# Mutating a minibinder against a ribonuclease P protein

The target is the ribonuclease P protein component from Porphyromonas.

Target sequence: MTKPERLYLRDDIRCLFEKSSGSFIAYPLRVVYRIAPKSEGKEPALSVLISVAKKRFKHAVDRNRVKRLIREAYRVQKSPLYNEVEAKGLTIHFALLMLDKELPSFSQVTAAVQKTLRRLEREVARYEQ

Starting binder sequence: NMIPVFIDAYINVMEDYLKEGDYDRFDRLGNKLIEFLRDNGLDYLIKYAEKAMQAVSDEEFDKADDELGKLFDESQ

A model of the two together, with the target as the first chain:
Amino acid sequence: MTKPERLYLRDDIRCLFEKSSGSFIAYPLRVVYRIAPKSEGKEPALSVLISVAKKRFKHAVDRNRVKRLIREAYRVQKSPLYNEVEAKGLTIHFALLMLDKELPSFSQVTAAVQKTLRRLEREVARYEQ
Amino acid sequence: NMIPVFIDAYINVMEDYLKEGDYDRFDRLGNKLIEFLRDNGLDYLIKYAEKAMQAVSDEEFDKADDELGKLFDESQ
Repeated sequence: MTKPERLYLRDDIRCLFEKSSGSFIAYPLRVVYRIAPKSEGKEPALSVLISVAKKRFKHAVDRNRVKRLIREAYRVQKSPLYNEVEAKGLTIHFALLMLDKELPSFSQVTAAVQKTLRRLEREVARYEQ
Repeated sequence: NMIPVFIDAYINVMEDYLKEGDYDRFDRLGNKLIEFLRDNGLDYLIKYAEKAMQAVSDEEFDKADDELGKLFDESQ
């Protein structure tokens, strides 16, 4: 992920959760998202936050491993959605929240991210204005 | 209830900043977390965020991690 695509660099976590457009589950991930018109010049089309709670994974090394798997799965799959959202002059802020306490395989994470991105694509397609 | 999800998100990002050595962003996000806690009547948790931020200022990074852990535990 590039620096502009990291939600936490924008310091807008509160807005995502308080003004979310919706949420859904793509097991083992819970997804919270907010779709809005792009409000300024070079705001990225997609900004993502990845959260792996301590109650799920006690050890930092495991939390970081899960975050790395999710980031890589997102990086390799994001381009079609990114291009569509960019073309529509929109932006999506979303959070990927790890629900499971078992270390997932890359295959499981890849499938969950794919389901996430396809669902967000449908939400963008039905977004009005 | 989304409050535990908010707290988790703040802590996760603060842990990332601590790991990356980005102490300026750690402090800025810590202040936003304090604001969130105050606005939601969770003042009893503010001391853990403040102690984590003070620990970073004192270059006591293990203590900062420990205080964030306590904040998480008490927020459950």

All structures and binding effects described here are computed, and none is measured.

## R25→T

Scored R25→T. Predicted verdict: neutral. The binder's R25, in helix 2, has no lasting contact with the target, and threonine only grazes target K3. Elsewhere, binder D65 gains a backbone hydrogen bond with target K54, to no evident benefit. The starting design remains the running best.

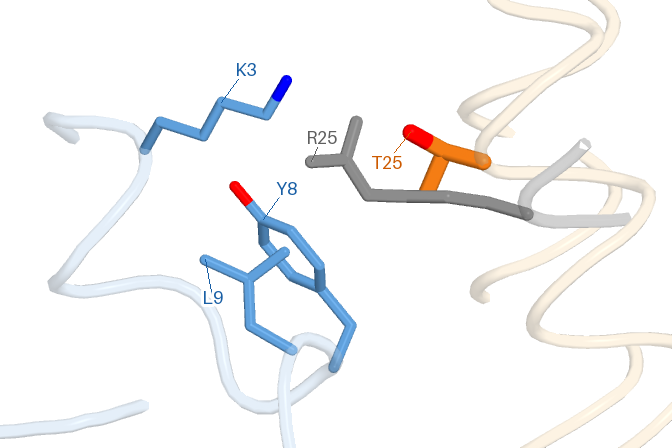
R25→T beside target K3, Y8 and L9, with the old side chain in gray, the new one in orange and target residues in blue. The close-ups each come from a single predicted structure, whose polar contacts are dashed; the description keeps to bonds found in a majority of the models.

## D8→E

The D8→E variant's affinity for the target is estimated to be higher than that of the running best. In helix 1, the binder's D8 rests against target A53. Glutamate keeps that contact and adds a hydrogen bond to the A53 backbone, probably because its extra methylene brings the carboxylate within reach. Binder N12 also settles against target K67, while binder E15 loses its salt bridge to target K54. The mutation is carried forward.

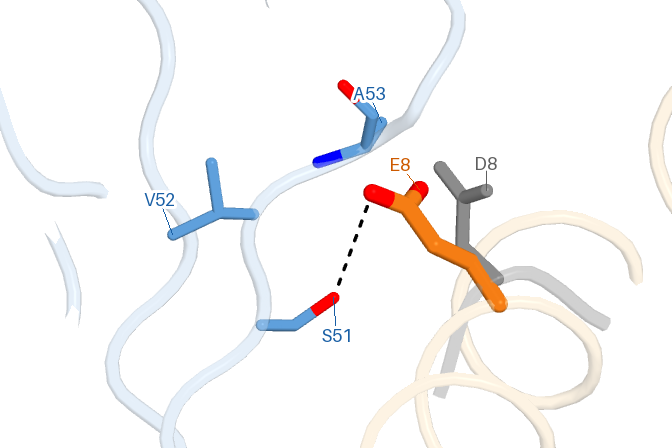
D8→E next to target S51, V52 and A53.

## Y10→E, E15→W, D65→R and G69→Q

The predicted affinity of the candidate with Y10→E, E15→W, D65→R and G69→Q, set against the running best, comes out far behind. Of the binder residues replaced, only Y10 in helix 1 has a firm contact, with target I13. Binder E15 and G69 merely brush the target, and D65 makes no consistent contact. The candidate cannot be placed reliably, so its contacts are unknown. Putting a charge beside the hydrophobic I13 is a plausible cost, but no single mutation can be blamed.

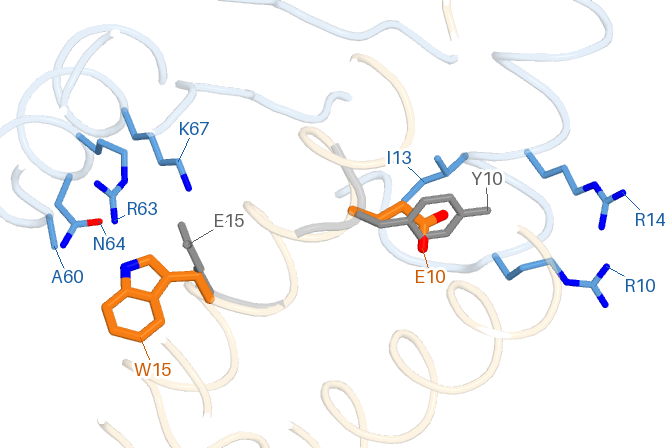
Y10→E and E15→W laid onto the earlier design's pose, with target R10, I13, R14, R63 and K67.

## D16→W, R25→Y, K32→F and F72→D

With D16→W, R25→Y, K32→F and F72→D, the modelled association with the target seems to deteriorate sharply. In the running best, D16 forms salt bridges with target K67 and R71, and F72 in helix 4 leans on target K54. Binder R25 lies near the like charge of target K3, and binder K32 skims target L9, R10 and D11. No trustworthy arrangement emerges for the candidate. Removing the acid at position 16 may matter, though the mutations are not separated.

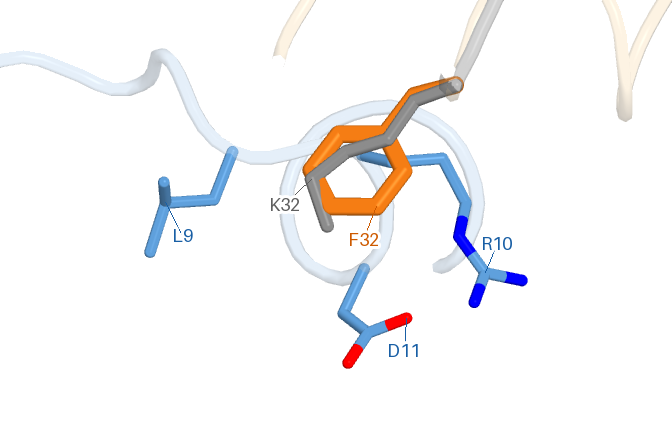
K32→F laid onto the earlier design's pose, near target L9, R10 and D11.

## D16→E

Scored D16→E. Predicted verdict: a large loss. Glutamate preserves the charge that pairs this helix 1 position with target K67 and R71, yet the candidate has no dependable placement on the target. Charge alone is apparently not enough, and the shorter aspartate may hold its carboxylate at just the distance this basic patch needs. The same lengthening that helps at binder position 8 is costly here.

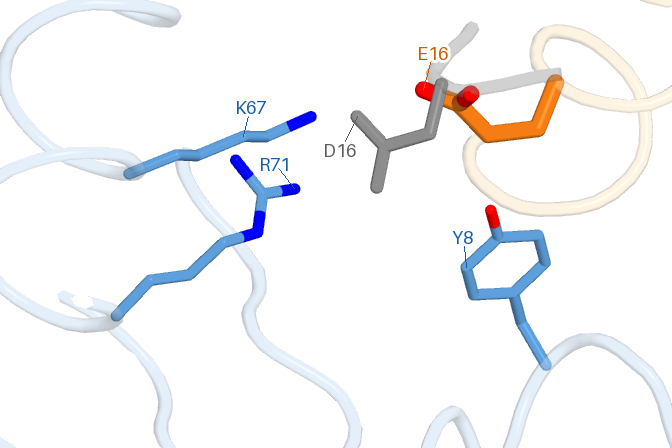
D16→E with target Y8, K67 and R71.

## A9→L

The A9→L variant's affinity is estimated to be higher than that of the running best. The binder's A9, midway along helix 1, touches only target L49. Leucine instead reaches target I13, A95 and L97, which suggests that alanine leaves a hydrophobic hollow underfilled.

The binder also shifts, bringing its M2 onto target S23 and V32 and its V5 onto target R30. In exchange, binder E8 stops resting on target A53, and binder N12 loses its packing against target S51 and its hydrogen bond to the target V52 backbone. This candidate becomes the running best.

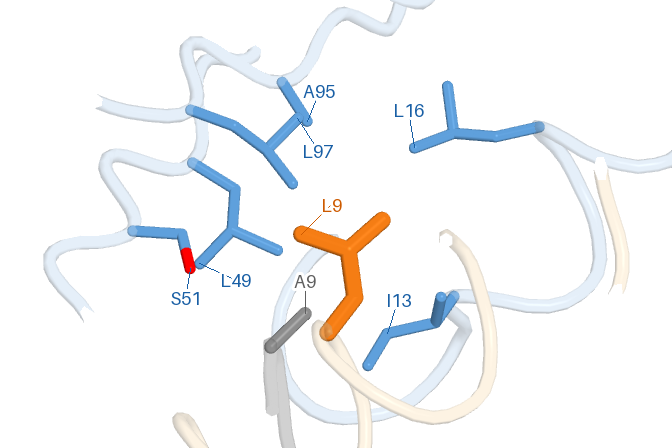
A9→L among target I13, L16, L49, S51, A95 and L97.

## N12→S

The computed affinity of the N12→S variant, set against the running best, comes out far ahead. Both side chains, on helix 1, hydrogen-bond to target S51 and touch target A53, but serine also nestles against S51. A smaller polar residue may let the helix seat more snugly. In keeping with that, binder E8 regains target A53, binder L9 reaches target L49, and binder E15 hydrogen-bonds to the target K54 backbone. A salt bridge from binder R25 to target D11 is lost. The serine is kept.

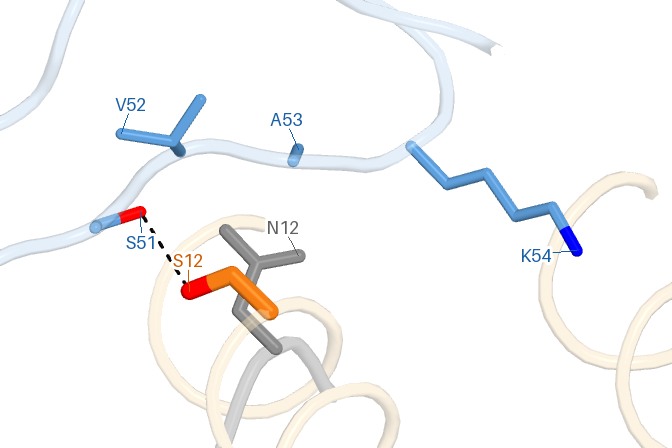
N12→S alongside target S51, V52, A53 and K54.

## F36→R

With F36→R, the predicted association seems to deteriorate. The binder's F36, in helix 2, lies against target R14 and F17. Arginine gains a salt bridge to target E18, but gives up F17 and puts a positive charge beside R14. The salt bridge from binder D39 to target R14 disappears too, as does the contact of binder F6 with target I13. The new ion pair probably cannot repay the repulsion and lost packing, and phenylalanine stays.

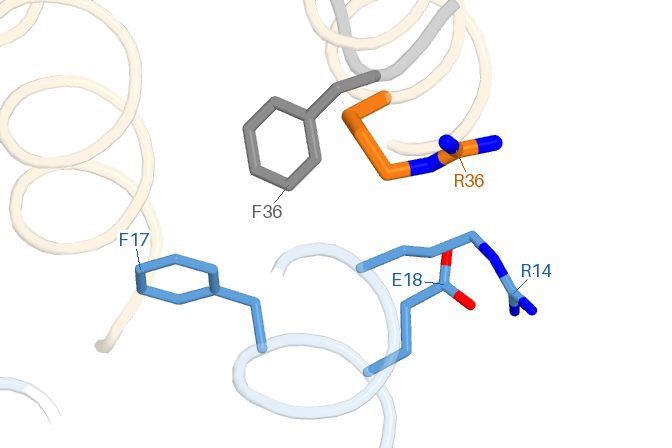
F36→R facing target R14, F17 and E18.

## E20→L, R25→K, K32→T and D73→K

Scored E20→L, R25→K, K32→T and D73→K together. Predicted verdict: a large loss. The salt bridges from binder E20 to target R10 and from binder D73 to target K55 both vanish. In helix 2, position 25 leaves target L7, and position 32 drops its hydrogen bond to the target D11 backbone. Binder E35 does gain a salt bridge with target R14. Stripping acids that face basic residues is a likely cause, although each mutation's share is unknown.

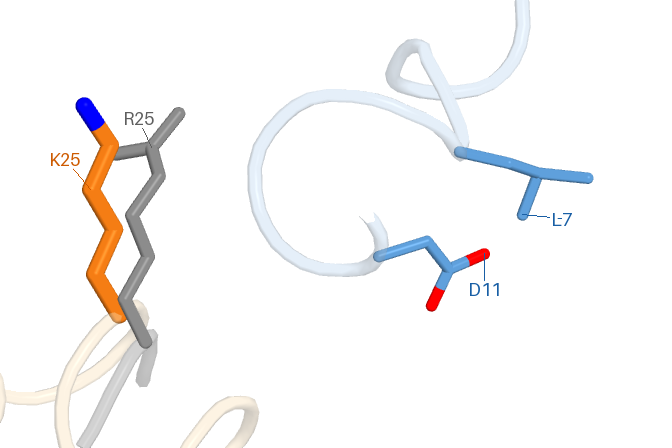
R25→K near target L7 and D11.

## Y10→L

The Y10→L variant's affinity is estimated to be lower than that of the running best. The binder's Y10 sits against target I13, which leucine scarcely reaches. Its helix 1 neighbours F6 and L9 lose I13 as well, and binder I3 comes away from target F17. Hydrophobic character alone appears insufficient, and the longer aromatic side chain may support the surrounding cluster. Tyrosine is retained.

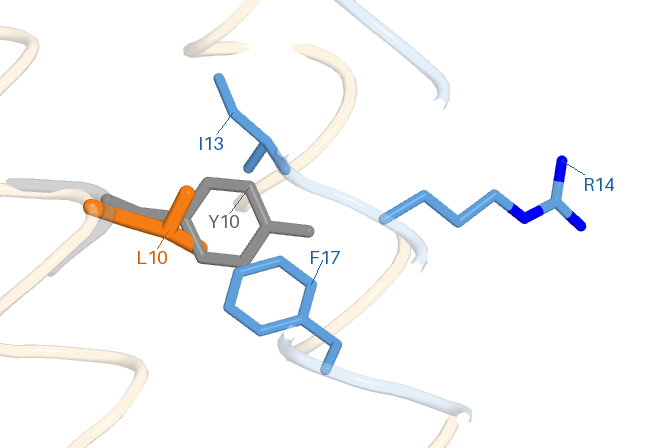
Y10→L with target I13, R14 and F17.

## P4→E

The predicted affinity of the P4→E variant, set against the running best, comes out behind. Neither proline nor glutamate makes a persistent target contact from this position near the start of helix 1, so the contacts do not explain the result. The mutation is dropped.

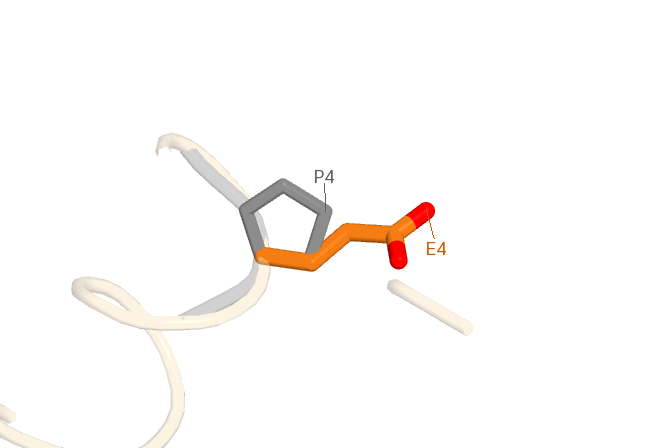
P4→E, with no target residue close enough to be drawn.

## V5→L

With V5→L, the modelled association seems to deteriorate markedly. The binder's V5 fits against target R30 and L97, both on strands. Leucine keeps these and adds target V32, but farther along helix 1, S12 loses target A53 and K19 trades its contact with target A60 for a hydrogen bond to target N64. The extra bulk may lever the helix out of its seat, so touching more residues need not mean a better fit. Valine stays.

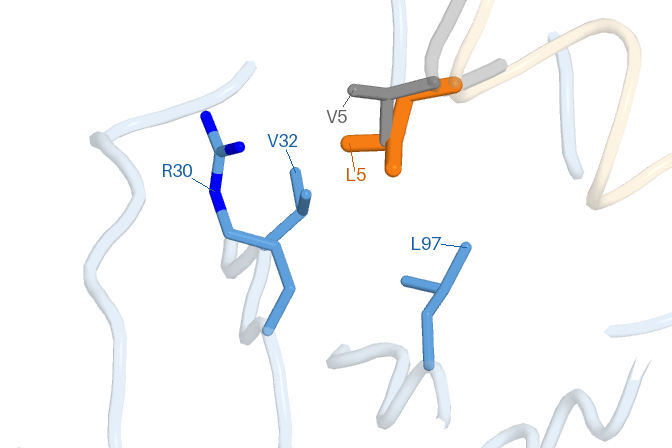
V5→L against target R30, V32 and L97.

## M2→Y, D16→Y, Y17→W and K32→N

Scored M2→Y, D16→Y, Y17→W and K32→N together. Predicted verdict: a large loss. Tyrosine at binder position 2 keeps target S23 but loses V32. Position 16 forfeits its salt bridges, now with target R10 and K67, and position 17 gives up its packing against R10 and its hydrogen bond to target D11. Both new rings lie on target Y8 and L9 instead. Binder N32 lacks the lysine's hydrogen bond to the D11 backbone. The result fits the earlier sensitivity of D16 without isolating it.

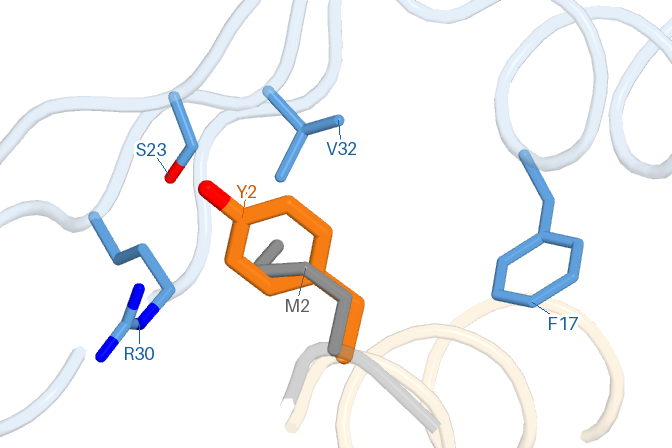
M2→Y near target F17, S23, R30 and V32.

## F6→I

The F6→I variant's affinity is estimated to be lower than that of the running best. From helix 1, the ring of F6 spans a hydrophobic patch formed by target I13, L16, F17 and V32. Isoleucine holds on to L16 and F17 only, and is probably too compact to cover the whole surface. A new contact between binder M2 and target F17 does not make up the difference.

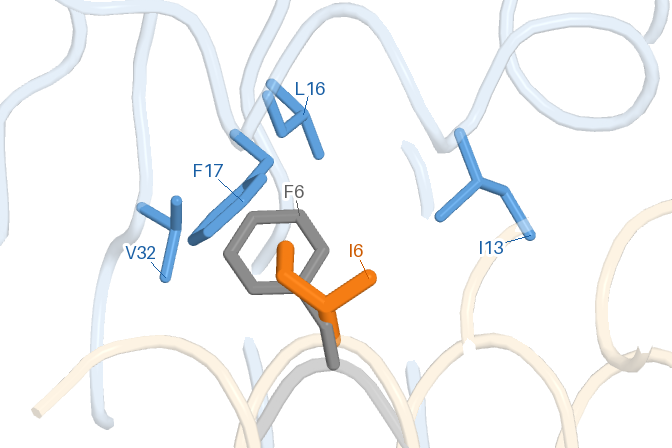
F6→I over target I13, L16, F17 and V32.

## F6→I, E35→K, D65→A and D73→E

The computed affinity of the candidate with F6→I, E35→K, D65→A and D73→E, set against the running best, comes out far behind. Binder I6 here contacts only target F17, and binder K35 brings a like charge close to target R14. In helix 4, positions 65 and 73 lose their salt bridges to target K54 and K55, respectively. The drop exceeds that of F6→I alone, suggesting that the other mutations collectively add a cost, perhaps through poorer charge matching.

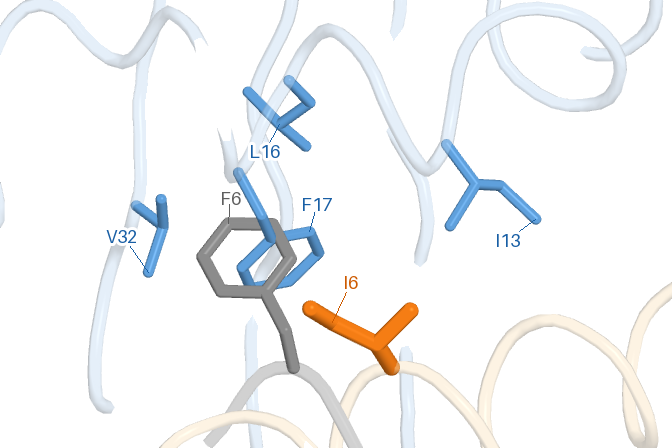
F6→I in the combined candidate, with target I13, L16, F17 and V32.

## N1→D, L9→I, K19→D and K32→Q

With N1→D, L9→I, K19→D and K32→Q, the predicted association seems to improve. Binder position 19, late in helix 1, exchanges a contact with target A60 for a salt bridge to target R63. Isoleucine at position 9 keeps target I13, L49 and L97 while releasing A95. Binder Q32 only brushes target D11, where lysine made a backbone hydrogen bond, and position 1 has no stable contact either way.

The new salt bridge and a more negative binder plausibly suit this basic site, but the credit cannot be divided. All four mutations are carried forward.

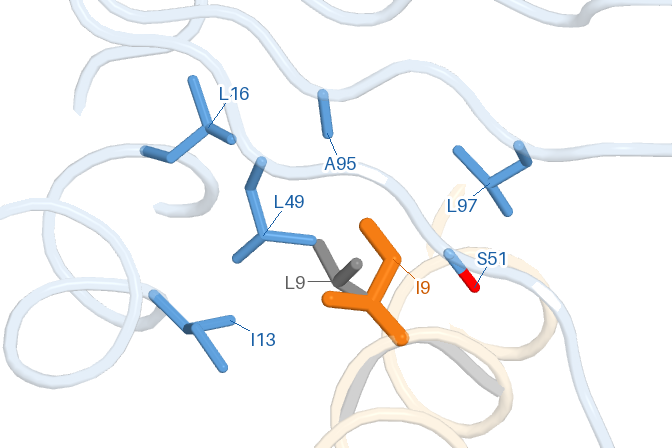
L9→I among target I13, L16, L49, S51, A95 and L97.

## Y10→D

Scored Y10→D. Predicted verdict: a large loss. Aspartate forms salt bridges with target R10 and R14, but abandons the tyrosine's contact with target I13. The binder shifts, with its M2 moving from target S23 and V32 to F17, and its I3 losing F17. As with leucine, removing the ring seems to unsettle the packing of helix 1, and complementary charge is no substitute.

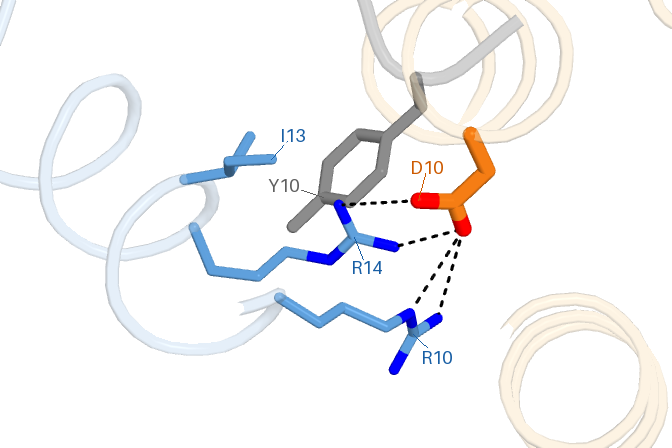
Y10→D beside target R10, I13 and R14.

## G69→L

The G69→L variant's affinity is estimated to be close to that of the running best. Glycine in helix 4 hardly meets target K55, whereas leucine rests against it. Contact with a flexible lysine on a loop may simply be worth little. The running best is unchanged.

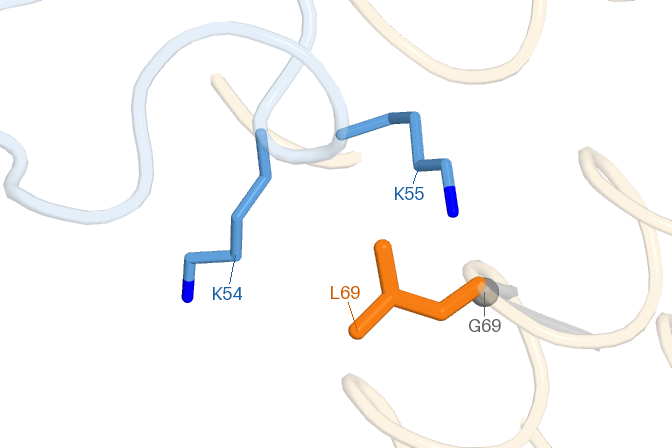
G69→L near target K54 and K55.

## D73→E

The predicted affinity of the D73→E variant, set against the running best, comes out even. Either acid forms a salt bridge from helix 4 to target K55, so this position appears to tolerate a longer side chain, unlike binder position 16. By itself, then, D73→E is unlikely to explain the large loss of the earlier combination that includes it. Aspartate is retained.

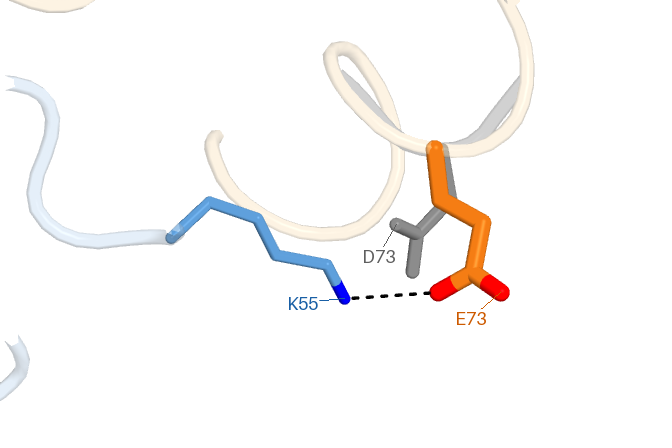
D73→E with target K55.

## The overall best design

The overall best is the candidate that adds N1→D, L9→I, K19→D and K32→Q. Relative to the start, it carries N1→D, D8→E, A9→I, N12→S, K19→D and K32→Q. It is predicted to bind far better than the starting design, and its interface is modelled with confidence.

Final sequence: DMIPVFIEIYISVMEDYLDEGDYDRFDRLGNQLIEFLRDNGLDYLIKYAEKAMQAVSDEEFDKADDELGKLFDESQ

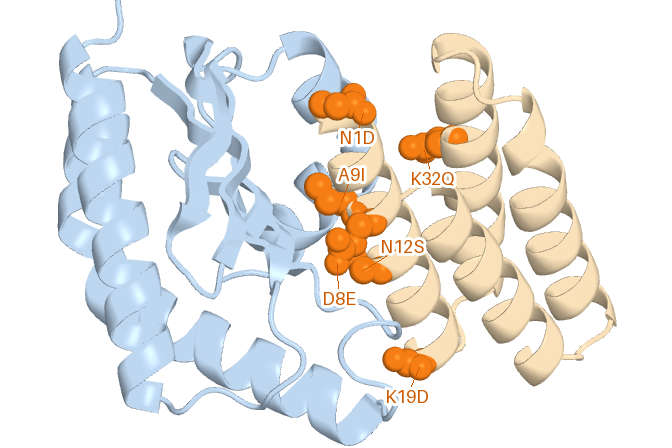
The whole final complex, with the target in pale blue, the binder in pale orange and side chains that differ from the start as orange spheres.

## What this target wants from a binder

The predictions favor an interface carried by helix 1, with hydrophobic side chains matched in size to the target. Aromatic rings suit binder positions 6 and 10, with F6 covering target I13, L16, F17 and V32, and Y10 lying against I13. Position 9 favors leucine or isoleucine over alanine, while position 5 prefers valine to the bulkier leucine. Beside target S51 and A53, a small serine is preferred at position 12 and the longer acid, glutamate, at position 8.

Around this core, the predictions favor acids facing the target's basic residues. Binder D16 pairs with target R10 and K67, and even glutamate is a poor replacement. Binder D19, E20, D39, D65 and D73 pair with target R63, R10, R14, K54 and K55, respectively, though their individual worth is not established. Helix 2 adds F36 against target F17.

The changes to avoid, by these predictions, are removing the rings at binder positions 6, 10 and 36, enlarging positions 5, 12 or 16, swapping P4 for glutamate, and placing positive charge near target R14. At positions 10 and 36, aromatic packing is favored over a new salt bridge.